# Fitting an antibody Fv to Trichinella CGG triplet repeat-binding protein 1

The binder covers two helical stretches and an adjoining loop of CGG triplet repeat-binding protein 1 from Trichinella. This surface mixes acidic side chains and lysines with a patch of tyrosines and leucines. All structures and binding effects described here are inferred by computation, not observed in experiments.

Target sequence: MPKVKSKPSKKLIDLVNEYGSDILSTDNTVLFCKACGKTINHEKKYFVYQHLQTAKHKSATEKMKTEISDRTMHGIH

Starting Fv: VH: QVQLVQSGAEVKKPGSSVKVSCKVSGGFDPDDIFNWVRQAPGQGLEWMGRIILIIDRTNYAQKFQGRVTITADESTSTAYMELSSLRSEDTAVYYCARREILSSIEIWGQGTMVTVSS VL: DIQMTQSPSSLSASVGDRVTITCQASQDVLSYLNWYQHKPGKAPNLLISDASTLQTGVPSRFSGSGSGTHFTFTISSLQPEDIATYYCQHNYGGSPITFGQGTKLEIK

Predicted complex (target, then binder):
């Protein structure tokens, strides 16, 4: 990735840490949305934000929230 | 450049609620995260909760679950923290702090003293 | 929840001394560990992020190291303006953010 300030794998791990491993995962090369079951283009933060704002993503996270709701209540896994 | 201005000091009675505001000059950014931290007299820093704007997710410390509500109003660029069922141990300075996703740059409000006394 | 335990709870040192504060997490937080300085009448001030990253404008006498569950914060040569309470704080994802109990630093 030309002109990337940080290694993609480091940034991907940090994204998962910020949004939660209940929503996102990474193998250090791709960013995967667990709610939607697809990879997310992480070349720019705008593309990640676009995905997170879609109606499909919001609907999918609402379904997951009812299945793993104790995570938010306790802030632990 | 960007500043967080919090609402003024409040004196409250036990059993009431307080809602502290935190206005962001220059407006909200979609990747903003607002944290709320308090310090009671003679005590350490205590994280209360946060809101992650882009996914509209709130997280609360267990101690405050059920008594705290954190919200944001994009039209006024203002974050809020409401604490209900107040008691004397809730007397503290309440801070809001803002950072962006993946950034360590933090901007803090000036603090809001809330005194709970009968 | 992840508990953050600082040592010592307070300390007194002379100007020019090397000061070391440790922080232990009850669970692995990787490198998602911050150090804050808090002076009376001021908002907390982030000094070090991600265990070892010095924030812009913070003097180079401050440093941090560690990963996992054990972290160290060092002031290489204590200055009078360093009187404050120092806190570690984890930001390990999914878990509630917690601060250590604080270390009150005084000058002899």

Numbering runs sequentially along each chain, not by an antibody scheme. Binder residues are labelled heavy or light, and unlabelled residues belong to the target.

At the start, heavy CDR3 lies against Leu15, Glu18 and Tyr19, while heavy CDR1 and CDR2 reach Tyr49 and its neighbours. The light chain meets Asp14 and Asn17. Each step is made on, and compared with, the parent sequence, meaning the best design so far.

## 1. Heavy aspartate 31 to phenylalanine

Heavy Asp31, in CDR1, forms a salt bridge with Lys45 and both touches and hydrogen-bonds to Tyr49. With phenylalanine, predicted binding is about the same, and the parent sequence stays. The ring rests against both target residues, while heavy Glu100 picks up a salt bridge to Lys45, which may offset the lost one.

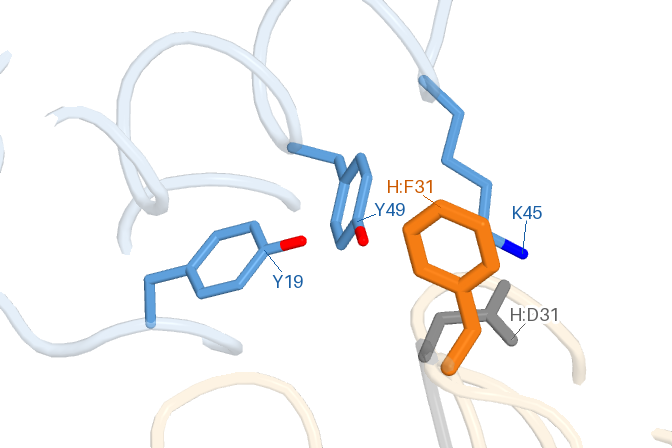
Heavy aspartate 31 (gray) to phenylalanine (orange), with target Tyr19, Lys45 and Tyr49 in blue. In every panel, a dashed line is a polar contact in that particular model; a bond that most other predictions lack is treated as absent in the text.

## 2. Light tyrosine 32 to arginine

In CDR1, light Tyr32 hydrogen-bonds to Asp14 and lies against Asn17. Arginine is predicted to impair binding and is dropped. It contacts both residues and makes a salt bridge with Asp14, so a charge pair on a flexible side chain seems a poor substitute for the rigid phenol ring.

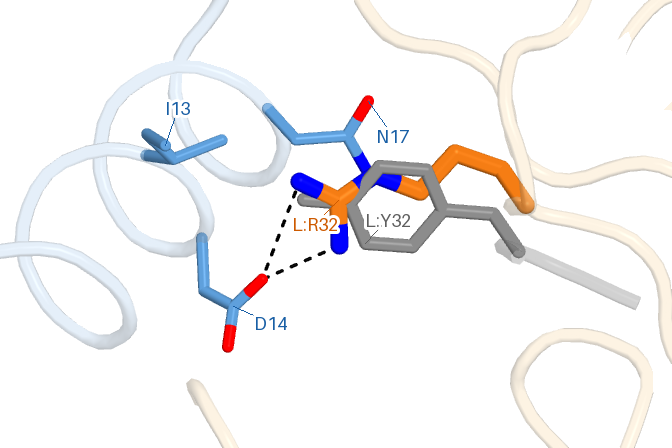
Light tyrosine 32 to arginine, beside target Ile13, Asp14 and Asn17.

## 3. Light glycine 94 to histidine

Light Gly94, in CDR3, only grazes Gly75 and Ile76. Histidine leaves predicted binding essentially unchanged and is not kept. It just brushes Ser21, apparently adding bulk without useful contact.

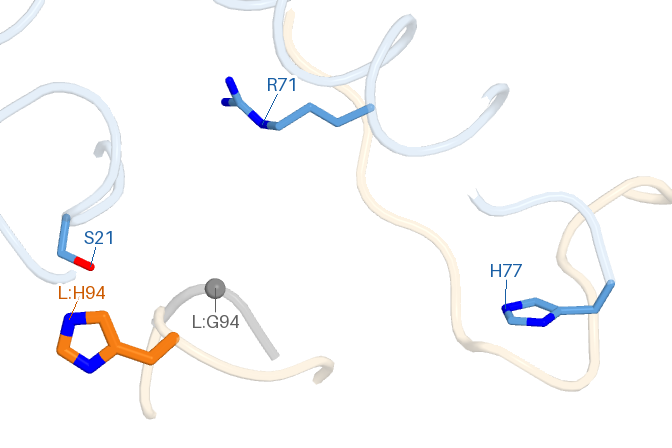
Light glycine 94 to histidine, with target Ser21, Arg71 and His77.

## 4. Light glycine 94 to leucine and light serine 95 to asparagine

Light Gly94 has only its glancing contacts, and neighbouring light Ser95 has no consistent partner. The double replacement is predicted to bind more tightly and becomes the parent sequence.

Light Leu94 settles against Gly20 and Asp22 in the target loop, while light Asn95 finds no lasting contact. Elsewhere, light Tyr32 gains a hydrogen bond to the Ile13 backbone, and light Asp50 a salt bridge with Lys10. Leucine's packing is a plausible cause, but this step cannot separate the two replacements.

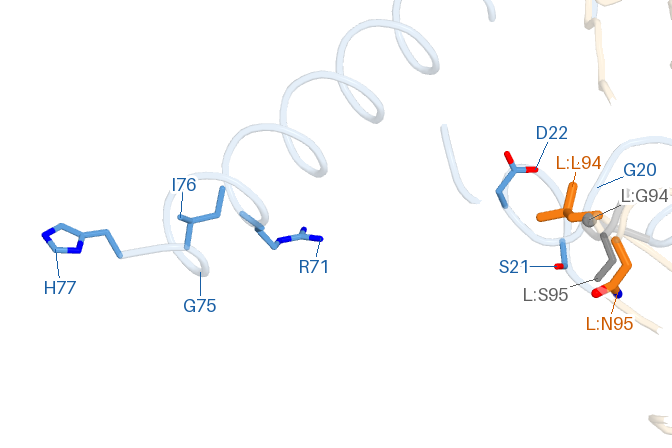
Light glycine 94 to leucine and serine 95 to asparagine, with target Gly20, Ser21, Asp22, Gly75 and Ile76.

## 5. Heavy isoleucine 101 to methionine

Heavy Ile101, in CDR3, sits against Glu18 and Tyr19, and its backbone hydrogen-bonds to Lys45. The methionine variant is a poorer predicted binder, so isoleucine stays. The local contacts survive and do not explain the result, although the salt bridge from light Asp50 to Lys10 disappears. Methionine's greater flexibility may carry a cost.

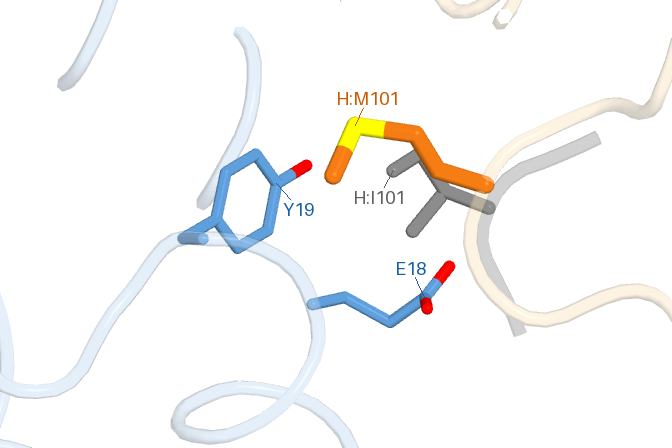
Heavy isoleucine 101 to methionine, beside target Glu18 and Tyr19.

## 6. Light leucine 94 to serine

Light Leu94 covers Gly20 and Asp22. With serine, the Fv is predicted to bind more weakly, and leucine is retained. Serine merely skims the loop, and the Ile13 and Lys10 contacts gained in step 4 vanish. Since light Asn95 is still present, this supports a contribution from leucine itself, probably through its larger nonpolar surface.

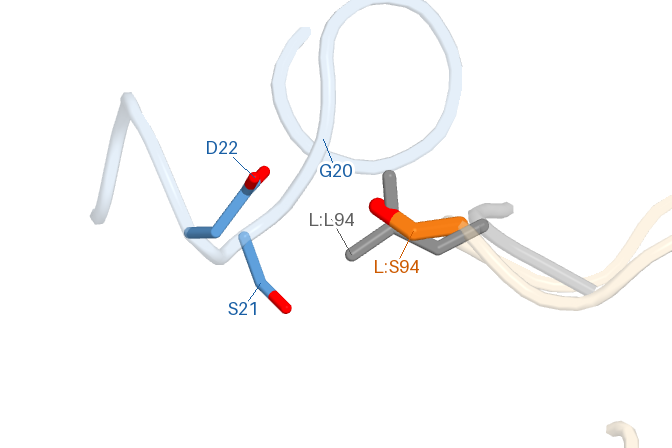
Light leucine 94 to serine, with target Gly20, Ser21 and Asp22.

## 7. Heavy leucine 102 to arginine and heavy serine 103 to leucine

In CDR3, heavy Leu102 contacts Lys11, Asp14 and Leu15, and its backbone hydrogen-bonds to Glu18, which heavy Ser103 scarcely reaches. The pair is predicted to impair binding greatly and is discarded. Heavy Arg102 lies against Leu15 and Lys45, while heavy Leu103 only grazes Pro8. Positive charge beside a lysine may be unfavourable, though either replacement could be responsible.

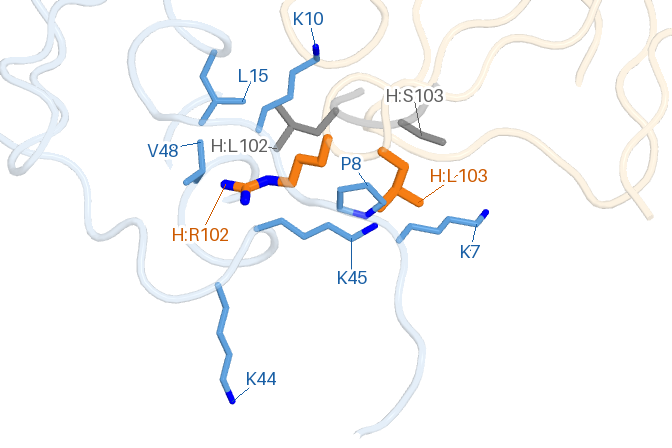
Heavy leucine 102 to arginine and serine 103 to leucine, with target Pro8, Lys10, Leu15 and Lys45.

## 8. Light tyrosine 32 to aspartate

Light Tyr32 now hydrogen-bonds to Asp14 and the Ile13 backbone while resting on Asp14 and Asn17. The aspartate variant is predicted to bind far worse and is set aside. No reliable bound arrangement emerges. Losing the ring and placing a negative charge near Asp14 are both plausible penalties.

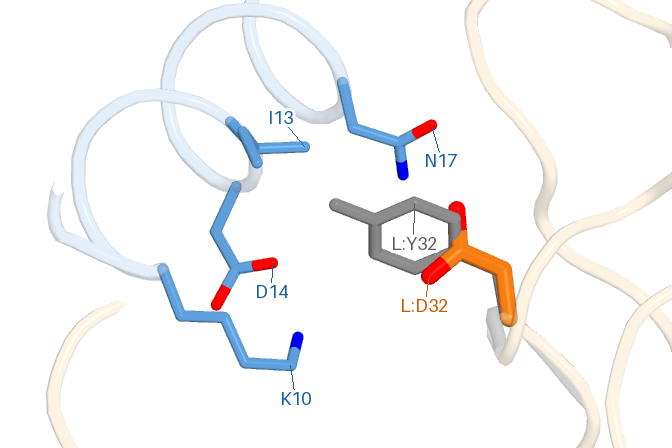
Light tyrosine 32 to aspartate, with the variant laid onto the earlier design's pose beside target Lys10, Ile13, Asp14 and Asn17.

## 9. Heavy arginine 99 to serine and heavy isoleucine 101 to valine

Heavy Arg99, in CDR3, forms a salt bridge with Glu18, and heavy Ile101 contacts Glu18, Tyr19 and Lys45. Shortening both gives a much poorer predicted binder, leaving the parent sequence in place. The complex is too uncertain for contacts to be read. Serine cannot supply the charge and valine offers less surface, but their shares of the loss are unknown.

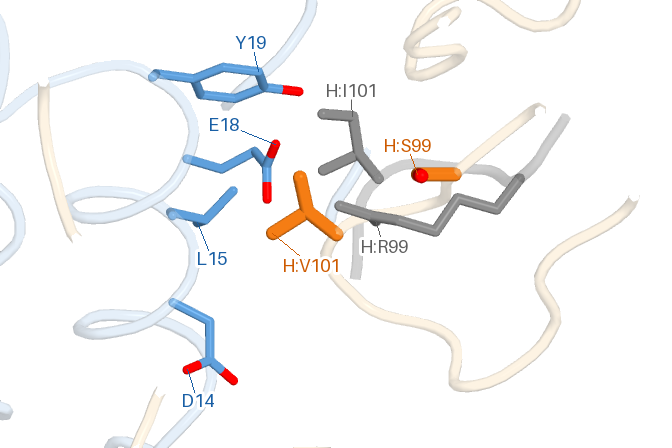
Heavy arginine 99 to serine and isoleucine 101 to valine, with target Asp14, Leu15, Glu18 and Tyr19.

## 10. Heavy isoleucine 55 to serine

Heavy Ile55, in CDR2, nestles against Tyr19 and Leu52. Serine is predicted to impair binding and is not carried forward. It keeps no stable contact, which suggests that a small polar group cannot cover this hydrophobic patch.

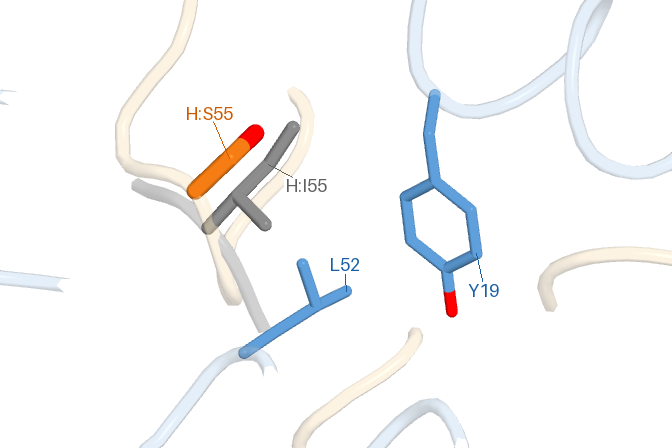
Heavy isoleucine 55 to serine, beside target Tyr19 and Leu52.

## 11. Heavy arginine 99 to asparagine

Here heavy Arg99, the salt-bridge partner of Glu18, is replaced alone. The variant is predicted to bind far more weakly, so arginine stays. Asparagine hardly reaches Glu18, and heavy Leu102 loses both its backbone hydrogen bond to Glu18 and its contact with Lys11. The long, charged arginine probably helps position the rest of the loop.

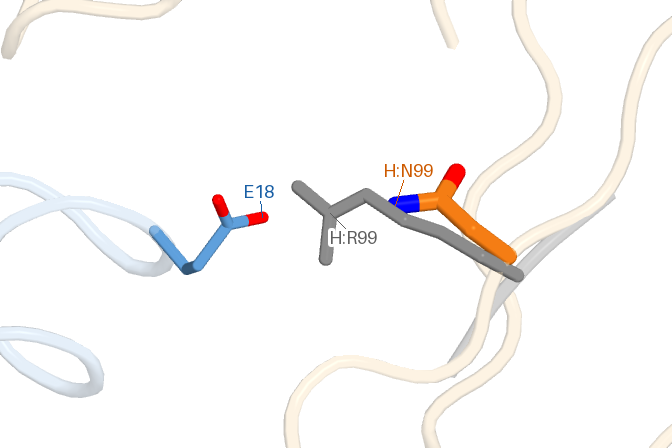
Heavy arginine 99 to asparagine near target Glu18, with the old binder laid onto the new pose.

## 12. Heavy leucine 102 to methionine and light asparagine 91 to alanine

Heavy Leu102 touches Lys11, Asp14, Leu15 and Glu18, while light Asn91, in CDR3, hydrogen-bonds through its backbone to Asn17. Together the replacements are predicted to bind much worse, and neither is kept.

Methionine contacts Leu15 and Lys45, and alanine preserves the backbone bond. Salt bridges from heavy Asp31 to Lys45 and from light Asp50 to Lys10 are lost. These contacts do not establish which replacement does the damage.

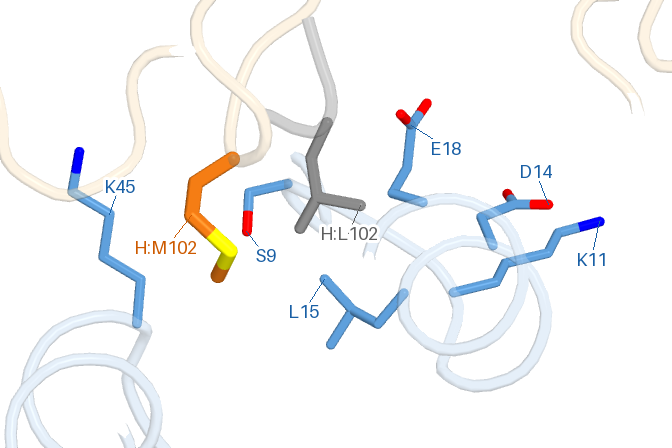
Heavy leucine 102 to methionine, with target Lys11, Asp14, Leu15, Glu18 and Lys45.

## 13. Heavy glutamate 100 to asparagine and light tyrosine 32 to histidine

Heavy Glu100, in CDR3, makes only faint contact with Glu18 and Lys45, whereas light Tyr32 engages Ile13, Asp14 and Asn17. This combination is a far poorer predicted binder and is dropped. Its placement on the target is uncertain. Steps 2 and 8 make the lost tyrosine a reasonable suspect, but removing the glutamate may also matter.

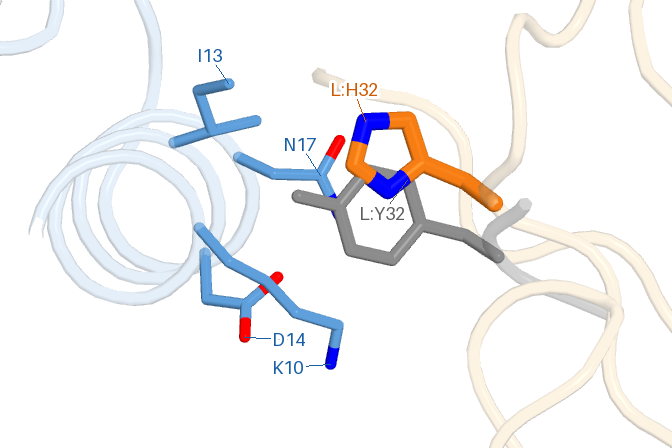
Light tyrosine 32 to histidine, with target Lys10, Ile13, Asp14 and Asn17.

## 14. Heavy arginine 99 to tyrosine

An aromatic ring takes the place of heavy Arg99, which pairs with Glu18. The replacement is predicted to impair binding severely, and the parent sequence stands. Tyrosine hydrogen-bonds to Lys10 and Glu18, but heavy Ile55 leaves Tyr19 and Leu52. Despite some new contacts elsewhere, neutral hydrogen bonds appear unable to stand in for the charge pair.

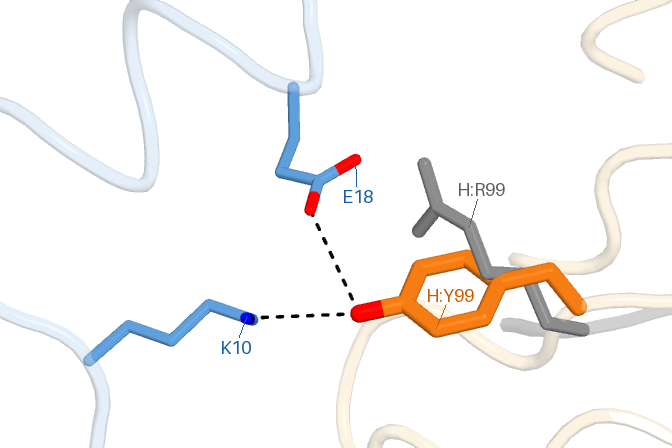
Heavy arginine 99 to tyrosine near target Lys10 and Glu18, with the old binder laid onto the new pose.

## 15. Heavy arginine 57 to isoleucine and heavy isoleucine 101 to tyrosine

Heavy Arg57, in CDR2, forms a salt bridge with Asp22 and a hydrogen bond to the Tyr19 backbone. Heavy Ile101 rests on Glu18 and Tyr19. The double variant is predicted to bind much more weakly and is discarded. Without a dependable model of the complex, lost polar contacts and crowding by the new ring remain conjectures.

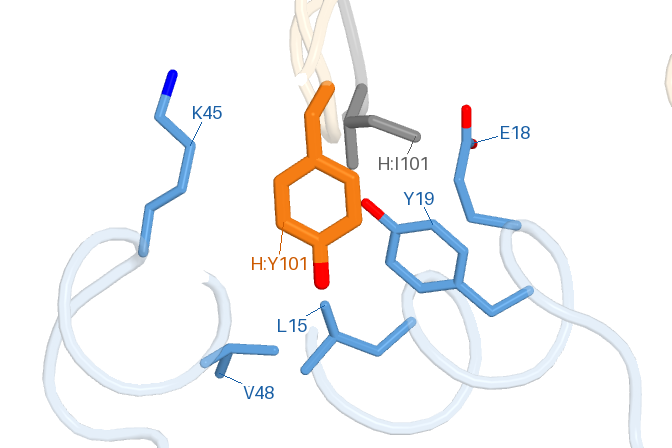
Heavy isoleucine 101 to tyrosine, with target Leu15, Glu18, Tyr19, Lys45 and Val48.

## 16. Heavy leucine 102 to tyrosine

Heavy Leu102 lies along Lys11, Asp14 and Leu15, with its backbone bonded to Glu18. Tyrosine is predicted to improve binding and enters the parent sequence.

The ring contacts Lys10, Leu15, Lys45 and Tyr49, spanning both helical stretches. Heavy Ser104 and the heavy Ile101 backbone gain hydrogen bonds to Lys10, and heavy Ile54 reaches Leu52. This broader coverage seems to outweigh the lost salt bridges of heavy Asp31 and light Asp50, and the lost contact between light Leu94 and Gly20.

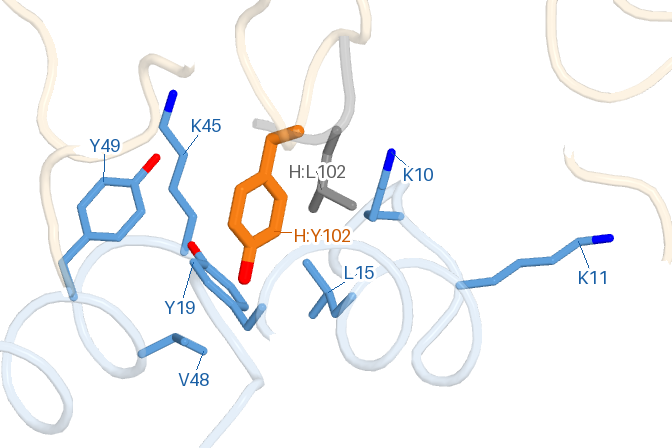
Heavy leucine 102 to tyrosine, with target Lys10, Lys11, Leu15, Lys45 and Tyr49.

## 17. Heavy isoleucine 101 to glutamate

Heavy Ile101 still covers Glu18 and Tyr19, with its backbone now bonded to Lys10. Glutamate makes a much poorer predicted binder and is not kept. It loses the Tyr19 and Lys10 contacts and sits close to Glu18, where repulsion between the two acids is the likely penalty.

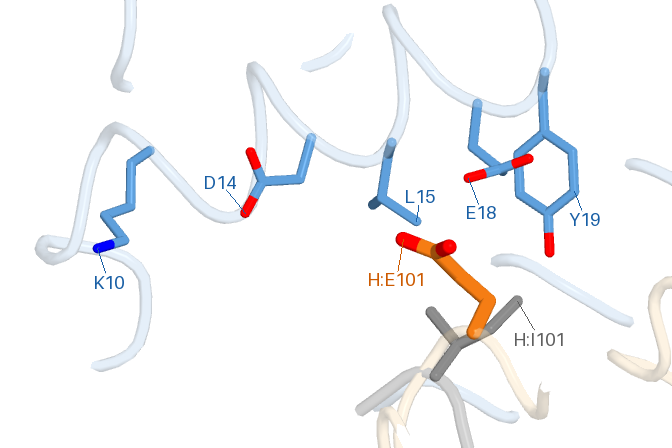
Heavy isoleucine 101 to glutamate, with target Lys10, Asp14, Leu15, Glu18 and Tyr19.

## 18. Heavy isoleucine 54 to valine and light tyrosine 32 to isoleucine

Heavy Ile54, in CDR2, touches Tyr19, Tyr49, Leu52 and Gln53. Light Tyr32 lies on Asp14 and Asn17 and hydrogen-bonds to the former. With both replaced, the Fv is predicted to bind far worse, so the parent sequence is unchanged.

Valine keeps its neighbours and adds a backbone hydrogen bond to Gln53, but light Ile32 retains only Asn17. The binder shifts, bringing heavy Arg99 near the similarly charged Lys10 and taking heavy Asp31 and heavy Tyr102 off Tyr49. Loss of the tyrosine may drive this, though the step does not isolate it.

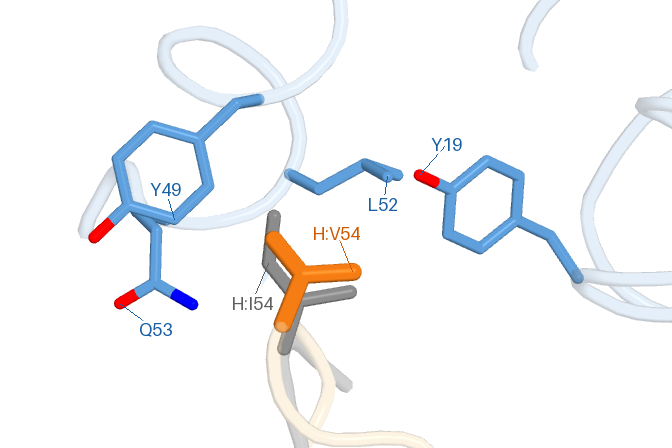
Heavy isoleucine 54 to valine, with target Tyr19, Tyr49, Leu52 and Gln53.

## The resulting design

The best design is that of step 16, carrying light glycine 94 to leucine, light serine 95 to asparagine and heavy leucine 102 to tyrosine. It is predicted to bind far better than the starting Fv, with moderate confidence in the modelled interface.

Final Fv: VH: QVQLVQSGAEVKKPGSSVKVSCKVSGGFDPDDIFNWVRQAPGQGLEWMGRIILIIDRTNYAQKFQGRVTITADESTSTAYMELSSLRSEDTAVYYCARREIYSSIEIWGQGTMVTVSS VL: DIQMTQSPSSLSASVGDRVTITCQASQDVLSYLNWYQHKPGKAPNLLISDASTLQTGVPSRFSGSGSGTHFTFTISSLQPEDIATYYCQHNYGLNPITFGQGTKLEIK

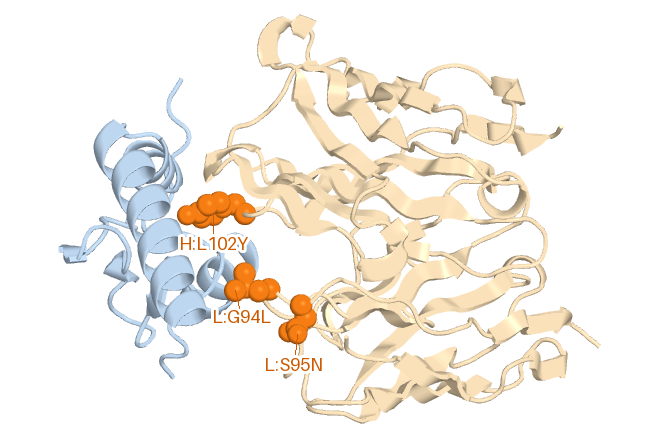
The final complex, with the target pale blue, the binder pale orange and side chains that differ from the start as orange spheres.

## What this target wants from a binder

The predictions favor a long, positive side chain facing Glu18, supplied by heavy Arg99, with nonpolar packing around Tyr19 from heavy Ile101 and heavy Ile55. They favor tyrosine at heavy 102 to span the helices, tyrosine at light 32 to meet Asp14 and Asn17, and leucine at light 94 against the loop at Asp22. Heavy Ile54 and heavy Arg57 also carry modelled contacts, though neither is tested alone, while heavy 31 tolerates phenylalanine.

The predictions argue against neutral residues at heavy 99, acids facing Asp14 or Glu18, and serine at heavy 55 or light 94. Flexible substitutes also fare poorly at heavy 101 and light 32, even when they preserve contacts or add a salt bridge.